# Ribonuclease VapC and a Nanobody: A Study in Recognition

The target is the bacterial ribonuclease VapC: MGRSRGDPQGGLALILVDTGAFYALIDRNDINHRTAREFYKSVAGKKMLCISLPVLTEAWLLIEARLGAHFANRLLKAVCDGAFEILPLGTEELQMALAIDGEYADAGFGFVDSTCFALCERYRISQVFTYDKKHFSIYRPRFVAALQLLP

The starting nanobody, with both chains numbered sequentially as shown: QVQLQESGGGLVQAGESLRLSCAASGGTGGNYTMGWFRQAPGKEREFVASIKRLTGITYAMDFVKGRFTISRDNSKNTLYLQMNSLKPEDTAVYYCAAGTKARPLDKEEYVDYWGQGTQVTVSS

Predicted starting complex, target first:
Amino acid sequence: MGRSRGDPQGGLALILVDTGAFYALIDRNDINHRTAREFYKSVAGKKMLCISLPVLTEAWLLIEARLGAHFANRLLKAVCDGAFEILPLGTEELQMALAIDGEYADAGFGFVDSTCFALCERYRISQVFTYDKKHFSIYRPRFVAALQLLP
Amino acid sequence: QVQLQESGGGLVQAGESLRLSCAASGGTGGNYTMGWFRQAPGKEREFVASIKRLTGITYAMDFVKGRFTISRDNSKNTLYLQMNSLKPEDTAVYYCAAGTKARPLDKEEYVDYWGQGTQVTVSS
Repeated sequence: MGRSRGDPQGGLALILVDTGAFYALIDRNDINHRTAREFYKSVAGKKMLCISLPVLTEAWLLIEARLGAHFANRLLKAVCDGAFEILPLGTEELQMALAIDGEYADAGFGFVDSTCFALCERYRISQVFTYDKKHFSIYRPRFVAALQLLP
Repeated sequence: QVQLQESGGGLVQAGESLRLSCAASGGTGGNYTMGWFRQAPGKEREFVASIKRLTGITYAMDFVKGRFTISRDNSKNTLYLQMNSLKPEDTAVYYCAAGTKARPLDKEEYVDYWGQGTQVTVSS
């Protein structure tokens, strides 16, 4: 584990958002669209929604491939307008992600999920907006008993 | 409703230091950024500095770099502005500001909540 950069969480209400949640928000035909939209409305302005650049990249590419660039750029515009906090992902966070992926090699987290877990550790984020119950349920954070999967 | 209360203003002489505080209360869990603006007599309110509450990344105008330091204590929901080497041109009402978007809080249009302001007066 890398060294903490102080206690970033005190007094904040944090939710990490993964790729599947972004896709569900944008694609009106997604089976999770309605619940994703309702959840987003319930927390926007009340809690901090955090993402990583790997998630943003993966979501943009997925949306572009499925729905076209216009819809993918809606996501990018929302991020630029400040709807989501992009968390720094430097060498310390990448080293942590590599260690997590190795510790859970049989789960096959991959780069994007491993960096999400590293950011949860780094910033002590215990709540995740996701529809990936498998990977996010397997990971055991070091600072709480389990991540709370939302909605 | 988020409420912001500034303190620490006053009258000081040029070259002296002053520390402003801003206590935030209410539902502050979604305030991505906090910052300071100032308004001198007869002038428009101008951005001074801001800080992202989670990451600690700061943003400040060139005219205060090296002299003013913004910081925060999230456990106390408090924002600080340490002002050193004060000059008469720093005389202004200083306003605490908070935003519910993940942007630098460097324009008034990004501010969702304002404090009442605290007067800083720097005499020669």

All structures and outcomes here are computed; none comes from a measured affinity.

## Basic side chains of CDR2 and CDR3

Lys52Arg/Lys101Arg/Arg103Ile, made in the starting nanobody, rendered the binder stickier toward the target in the prediction, and all three substitutions entered the template, the best design so far. In CDR2, residue 52 kept its salt bridge with the target's Glu85. In CDR3, residue 101 still packed on the target's Gly82. Arg103 had bonded through its side chain to the backbone of target Asp81 and packed there; Ile103 merely sat near Cys80, Asp81 and Gly82. Binder Thr55 also lost its packing on target Tyr123. These contacts do not explain the gain, and the three changes were not separated.

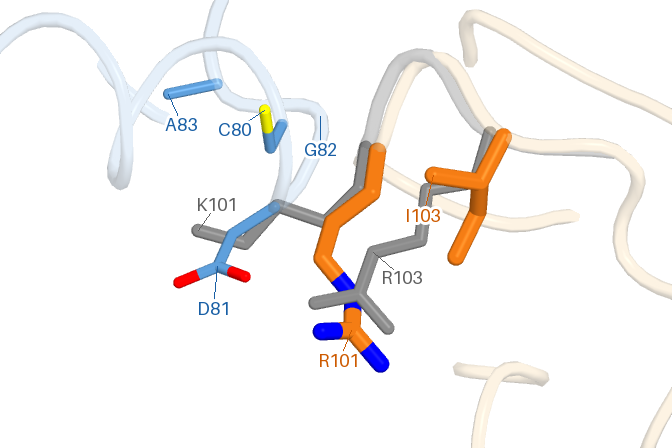
Lys101Arg and Arg103Ile near target residues Cys80, Asp81, Gly82 and Ala83, with the old side chains gray, the new ones orange and the target blue. Throughout, dashed lines are the polar contacts of just the one model drawn; the discussion ignores those that don't recur across predictions.

## The glycines and tyrosine of CDR1

Gly29Arg/Arg52Ala was flagged as probably far looser than the template, which stayed as it was. Gly29, in CDR1, had lain close to the target's Gly11 to Ala13 and Lys46 to Met48 without firm contact, while Arg52 held the salt bridge with Glu85. The model could not place the variant reliably. Alanine cannot form that salt bridge, and the new arginine put positive charge near two target lysines; either could have contributed.

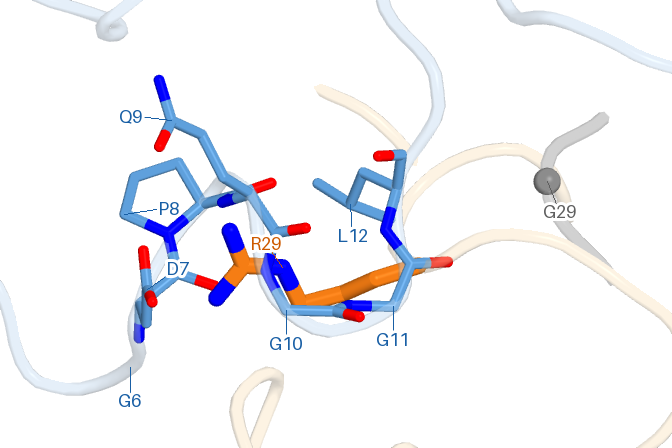
Gly29Arg laid onto the earlier design's pose, with target residues Gly6 to Leu12.

Gly30Arg/Tyr32Arg probably left the binder holding the target much less tightly, and it was not adopted. In the template, the backbone of Gly30 bonded to that of target Lys46. Tyr32 packed on the target's Met48, Phe84 and Glu85, and its side chain bonded to the backbone of Leu49 and Ala83. No trustworthy placement emerged for the variant. Arginine lacks tyrosine's aromatic ring, a plausible cause, although the change at Gly30 may also have done harm.

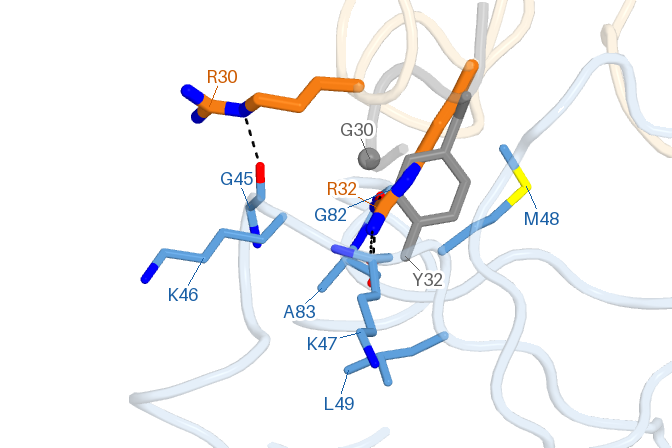
Gly30Arg and Tyr32Arg near target residues Gly45 to Leu49, Gly82 and Ala83.

## CDR2 across the target's nonpolar surface

With Arg52Lys/Arg53Leu/Arg101Lys made in the template, recognition of the target was predicted to deteriorate sharply, so the arginines stayed. Arg52 had paired with target Glu85, Arg101 had packed on Gly82, and Arg53 had packed on Leu12 while its side chain bonded to the backbone of Gly11. The variant's pose was too uncertain to read. Lysine keeps the positive charge at 52 and 101, whereas leucine cannot replace the hydrogen bond from 53. That makes Arg53Leu the likelier culprit, though not a proven one.

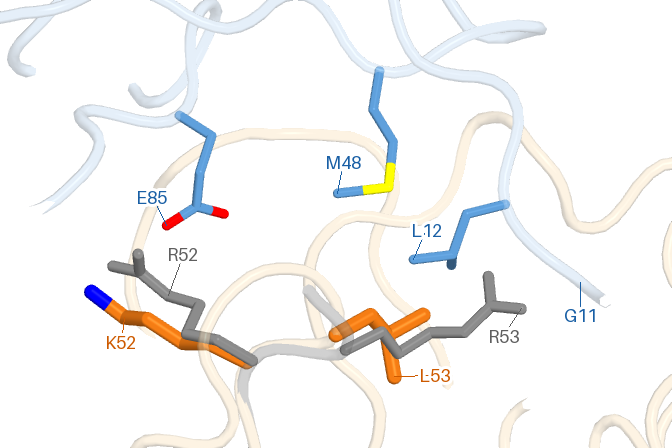
Arg52Lys and Arg53Leu laid onto the earlier design's pose, with target residues Gly11, Leu12, Met48 and Glu85.

Leu54Ile was likely, relative to the template, to be strongly detrimental to binding the target, and leucine was retained. Both side chains packed on the target's Leu12, Leu14 and Tyr123, and isoleucine added Met48. Elsewhere, binder Ile103 gained packing on target Asp81, but Arg53 lost its bond to the Gly11 backbone and Thr55 its packing on Pro88. Those losses may have contributed, yet the contacts do not account for so large a drop.

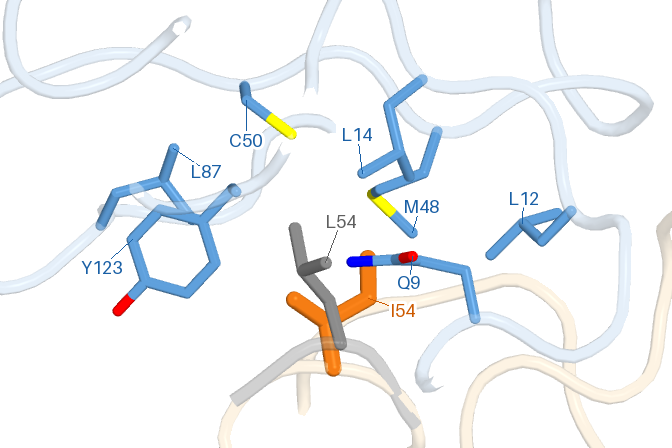
Leu54Ile near target residues Gln9, Leu12, Leu14, Met48, Cys50, Leu87 and Tyr123.

## CDR1 beside Met48

Tyr32Trp rendered the binder far less sticky toward the target in the prediction, and Tyr32 remained in the template. The tyrosine packed on the target's Met48, Phe84 and Glu85 and bonded through its side chain to the backbone of Leu49 and Ala83. With tryptophan, the modelled complex lost its dependable pose. Tryptophan is aromatic but bulkier, and it lacks tyrosine's hydroxyl; this site probably needs the ring and the hydroxyl together.

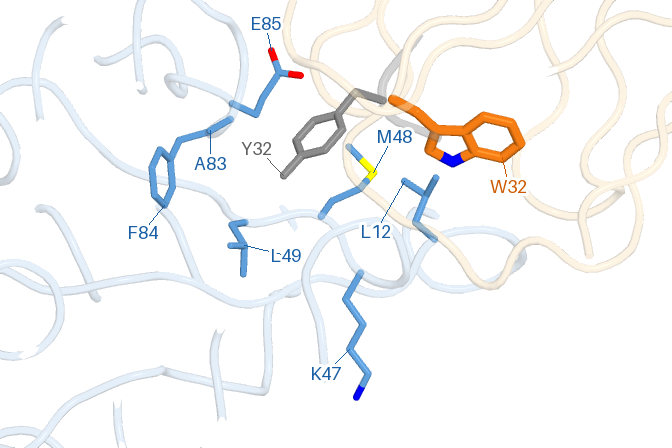
Tyr32Trp laid onto the earlier design's pose, with target residues Leu12, Lys47, Met48, Leu49, Ala83, Phe84 and Glu85.

Gly29Leu/Asn31Tyr/Arg52Gln was flagged as probably much looser than the template, and none of it was kept. Gly29 and Asn31 had only been near the target, the latter beside Met48, whereas Arg52 formed the salt bridge with Glu85. The variant gave no pose worth interpreting. Glutamine is uncharged and cannot maintain a salt bridge, which may be part of the reason; the two bulkier CDR1 side chains are not excluded.

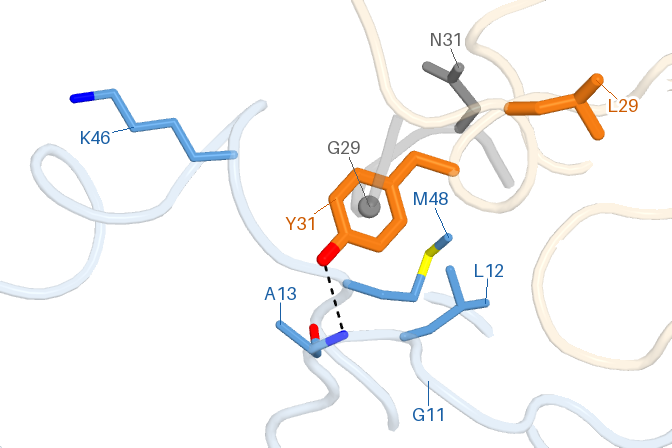
Gly29Leu and Asn31Tyr near target residues Gly11, Leu12, Ala13, Lys46 and Met48.

Asn31Val/Arg52Lys/Arg101Leu probably left the binder holding the target just as tightly, and the template was unchanged. Val31 stayed near target Met48, and Leu101 packed on Gly82 as arginine had. Lys52 was close to Glu85 but no longer formed a steady salt bridge. Elsewhere, the side chains of Tyr32 and Arg53 lost their bonds to the backbone of Ala83 and Gly11, and Asn74 its packing on Leu12. The contacts show losses with no matching gain, so the even result is unexplained.

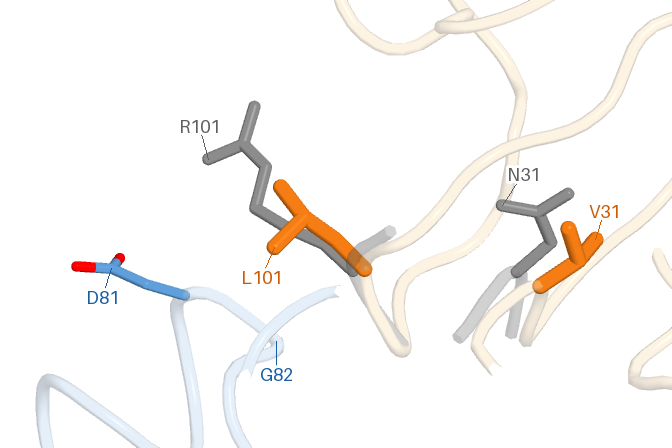
Asn31Val and Arg101Leu, with target residues Asp81 and Gly82.

With Asn31Val made alone, recognition of the target was predicted to improve, and Val31 joined the template. Asparagine had been near target Met48; valine lay near both Met48 and Leu12, still without firm packing. Nearby, the side chain of Thr28 gained a bond to the backbone of Gly11, and the backbone of Gly29 one to that of Met48. Framework residue Asn74 lost its packing on Leu12. A nonpolar side chain probably suits these nonpolar neighbors better than a polar one.

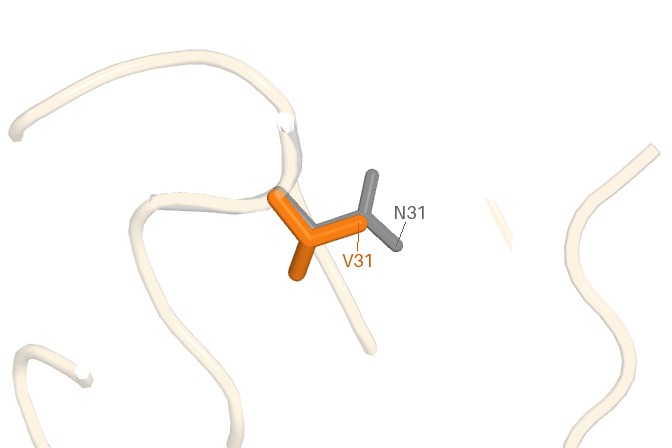
Asn31Val, where no target residue is close enough to be drawn.

## The center of CDR2 and its surroundings

Leu54Ile/Asp112Asn was likely, relative to the template, to be beneficial for binding the target, and both substitutions were carried forward. Leu54 had packed on Gln9, Leu12, Leu14, Met48, Leu87 and Tyr123; Ile54 packed on Leu14, Met48, Glu85 and Tyr123. Residue 112, in CDR3, had no steady target contact before or after. Asn74 regained Leu12, but Thr28 lost its bond to Gly11, and Gly29 and Gly30 lost backbone bonds to Ala13 and Lys46. The contacts do not explain the gain. Leu54Ile alone had fared badly when residue 31 was asparagine, so Val31, Asn112 or both may have altered its effect.

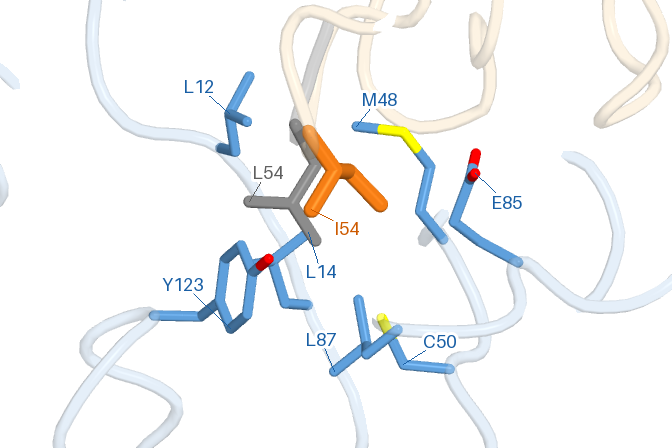
Leu54Ile near target residues Leu12, Leu14, Met48, Cys50, Glu85, Leu87 and Tyr123.

Gly30Leu/Ile54Val/Thr55Glu rendered the binder far less sticky toward the target in the prediction, and the template stood. Gly30 had been near the target's Gly45 to Met48, Ile54 in its nonpolar contacts, and Thr55 packed on Glu85 and Pro88. The variant's placement could not be relied on. Glu55 would bring negative charge close to the target's own Glu85, so repulsion is a reasonable suspicion, but the trio was not separated.

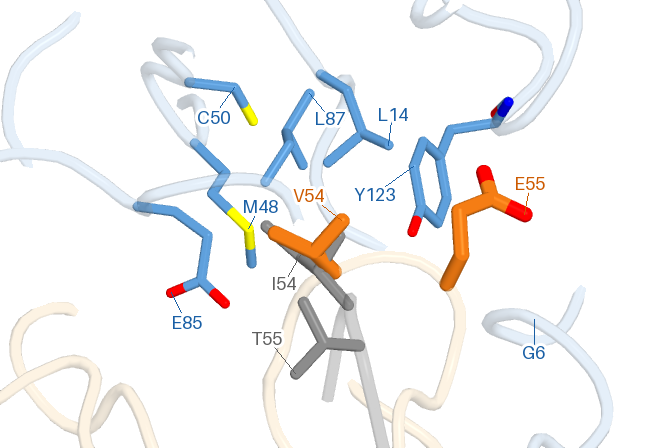
Ile54Val and Thr55Glu near target residues Gly6, Leu14, Met48, Cys50, Glu85, Leu87 and Tyr123.

Thr55Tyr/Arg101Met was flagged as probably far looser than the template, and both original residues stayed. Thr55 had packed on the target's Glu85 and Pro88, and Arg101 on Gly82. Again the model reached no secure pose. Tyrosine is much larger than threonine and may not fit at 55. Losing the charge at 101 seems a weaker explanation, since Leu101 had appeared in a variant predicted to match its template.

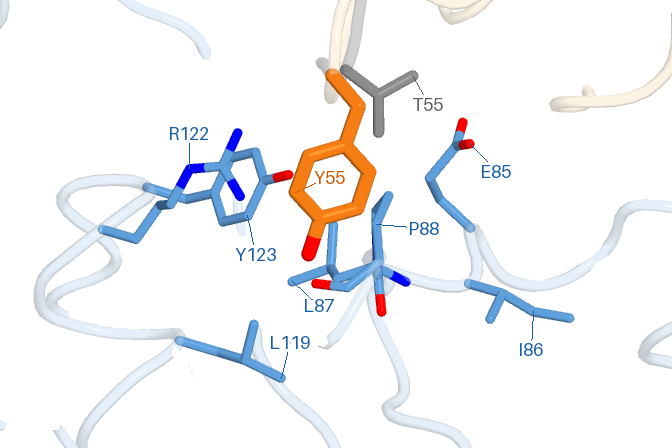
Thr55Tyr laid onto the earlier design's pose, with target residues Glu85 to Pro88, Leu119, Arg122 and Tyr123.

Ile54Gly probably left the binder holding the target much less tightly, and isoleucine was kept. Ile54 had packed on Leu14, Met48, Glu85 and Tyr123 of the target. Glycine has no side chain with which to replace that packing, and the predicted complex became unreliable. As the only change made, this ties the loss to position 54, most simply to the missing nonpolar bulk.

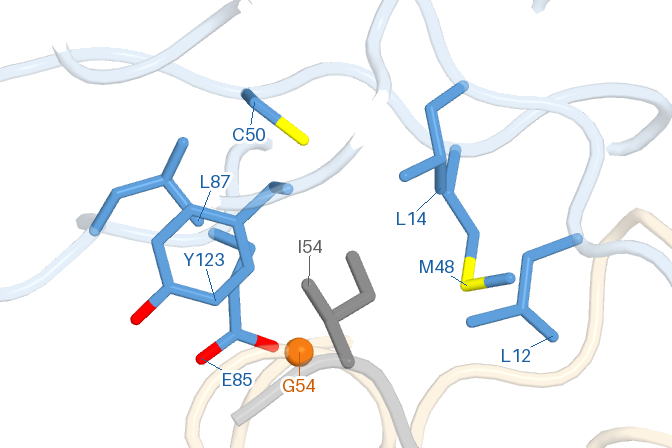
Ile54Gly laid onto the earlier design's pose, with target residues Leu12, Leu14, Met48, Cys50, Glu85, Leu87 and Tyr123.

With Gly26Ser/Gly30Asp/Thr55Val made in the template, recognition of the target was predicted to deteriorate sharply, and none was adopted. Residue 26 made no steady contact either way. Asp30 gained packing on target Gly45, and Val55 kept Glu85 and Pro88 while adding Leu87 and Tyr123. More contacts thus accompanied a much poorer prediction. The contacts offer no explanation, and the harm cannot be assigned to one substitution.

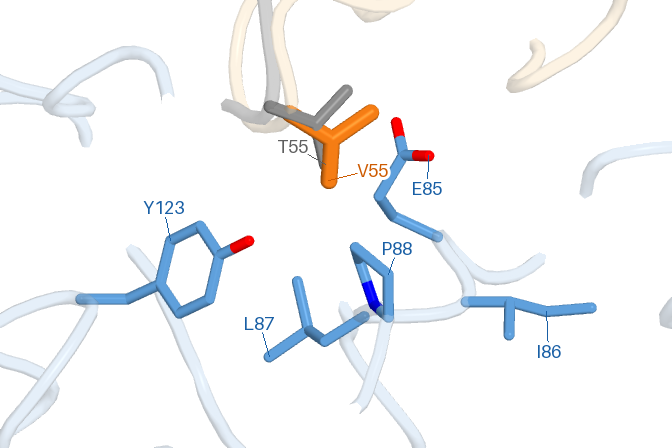
Thr55Val near target residues Glu85, Ile86, Leu87, Pro88 and Tyr123.

Arg53Asp/Ile57Leu was likely, relative to the template, to be strongly detrimental to binding the target, and it was set aside. Arg53 had been near the target's Leu12 and Met48, and Ile57 near Pro88, neither in firm contact. The variant yielded no credible arrangement. Like the leucine tried earlier at 53, aspartate is shorter than arginine and lacks its positive charge, which may matter; the part played by Leu57 is unknown.

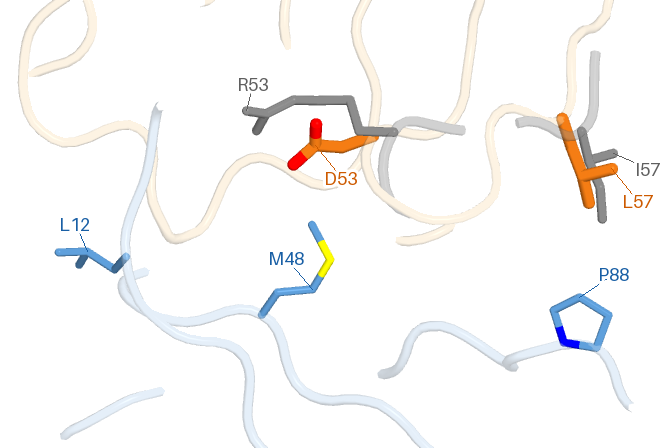
Arg53Asp and Ile57Leu near target residues Leu12, Met48 and Pro88.

Gly26His/Gly29Val rendered the binder far less sticky toward the target in the prediction, and both glycines remained. Gly26 had no steady target contact, but the backbone of Gly29 bonded to that of target Met48. The model gave no firm placement for the variant. Valine adds bulk where glycine has no side chain, which may have disturbed that backbone contact, though His26 could also have contributed.

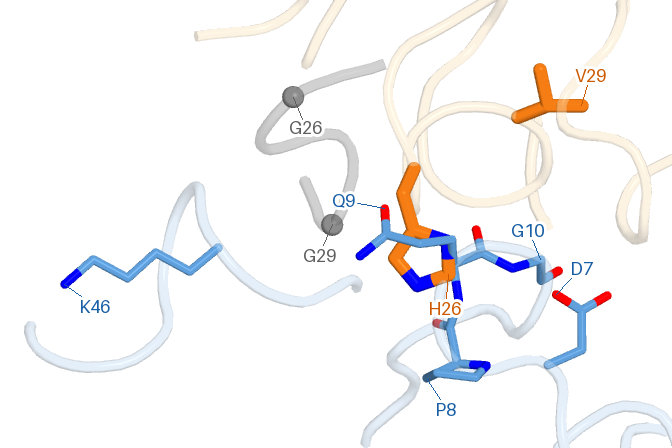
Gly26His and Gly29Val laid onto the earlier design's pose, with target residues Asp7 to Gly10 and Lys46.

Ile54Val was flagged as probably indistinguishable from the template, which kept its isoleucine. Both side chains packed on the target's Leu14, Met48, Glu85 and Tyr123. Valine is slightly smaller but equally nonpolar, which fits the even result. It also makes Val54 an unlikely main cause of the failure seen when it was combined with Leu30 and Glu55.

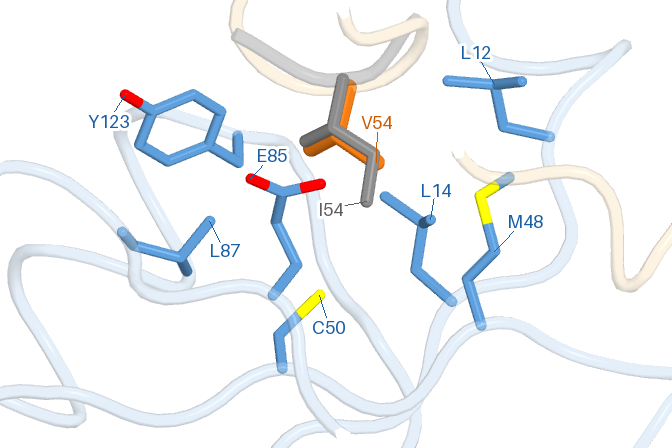
Ile54Val near target residues Leu12, Leu14, Met48, Cys50, Glu85, Leu87 and Tyr123.

Ile54Phe probably left the binder holding the target less tightly, and it was not carried forward. Phenylalanine packed on Gln9, Leu12, Leu14, Leu87 and Tyr123, but gave up isoleucine's packing on Met48 and Glu85. It is nonpolar too, so its larger size is the likelier difficulty.

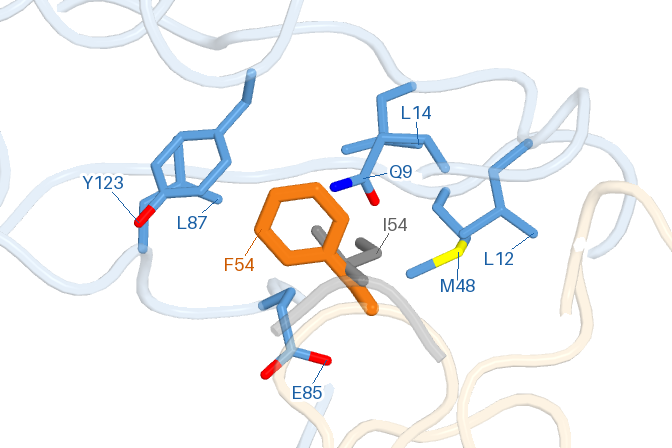
Ile54Phe near target residues Gln9, Leu12, Leu14, Met48, Glu85, Leu87 and Tyr123.

## The selected design

The overall best was the template carrying Asn31Val, Lys52Arg, Leu54Ile, Lys101Arg, Arg103Ile and Asp112Asn, predicted to bind far better than the starting nanobody: QVQLQESGGGLVQAGESLRLSCAASGGTGGVYTMGWFRQAPGKEREFVASIRRITGITYAMDFVKGRFTISRDNSKNTLYLQMNSLKPEDTAVYYCAAGTRAIPLDKEEYVNYWGQGTQVTVSS

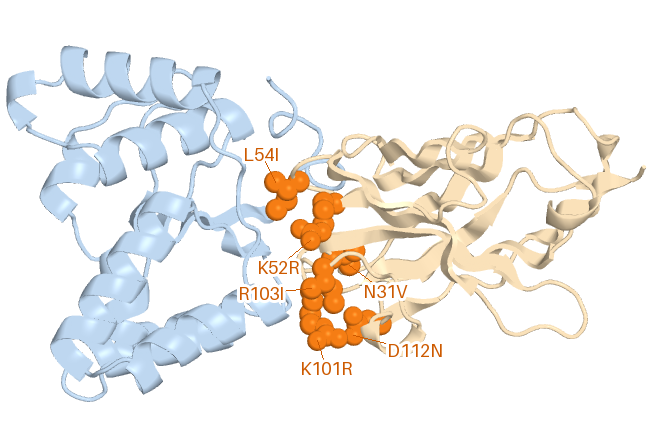
The whole final complex, with the target pale blue, the binder pale orange and the side chains that differ from the start as orange spheres.

## What this target wants from a binder

The predictions favor a tyrosine at binder position 32, facing Met48 and Glu85 and bonding to the backbone of Leu49 and Ala83; neither arginine nor tryptophan served. At 54 they favor a mid-sized nonpolar side chain. Isoleucine and valine were equivalent in the final setting, glycine was far too small and phenylalanine too large, while the preference between leucine and isoleucine depended on the accompanying residues.

At 52, a positive charge suits target Glu85. Arginine held the salt bridge, lysine was tolerated in one combination, and the alanine and glutamine variants failed, though always with other changes. At 31, valine is favored over asparagine beside Leu12 and Met48. Position 101 can pack on Gly82 with either arginine or leucine.

Other advice is more tentative, because the substitutions came in groups. It seems prudent to leave Gly29 and Gly30 without side chains, keep Arg53, and retain Thr55, where glutamate, tyrosine and valine all appeared in failed variants. Added contacts alone are a poor guide: the Val55 combination gained several and was still predicted to be much worse.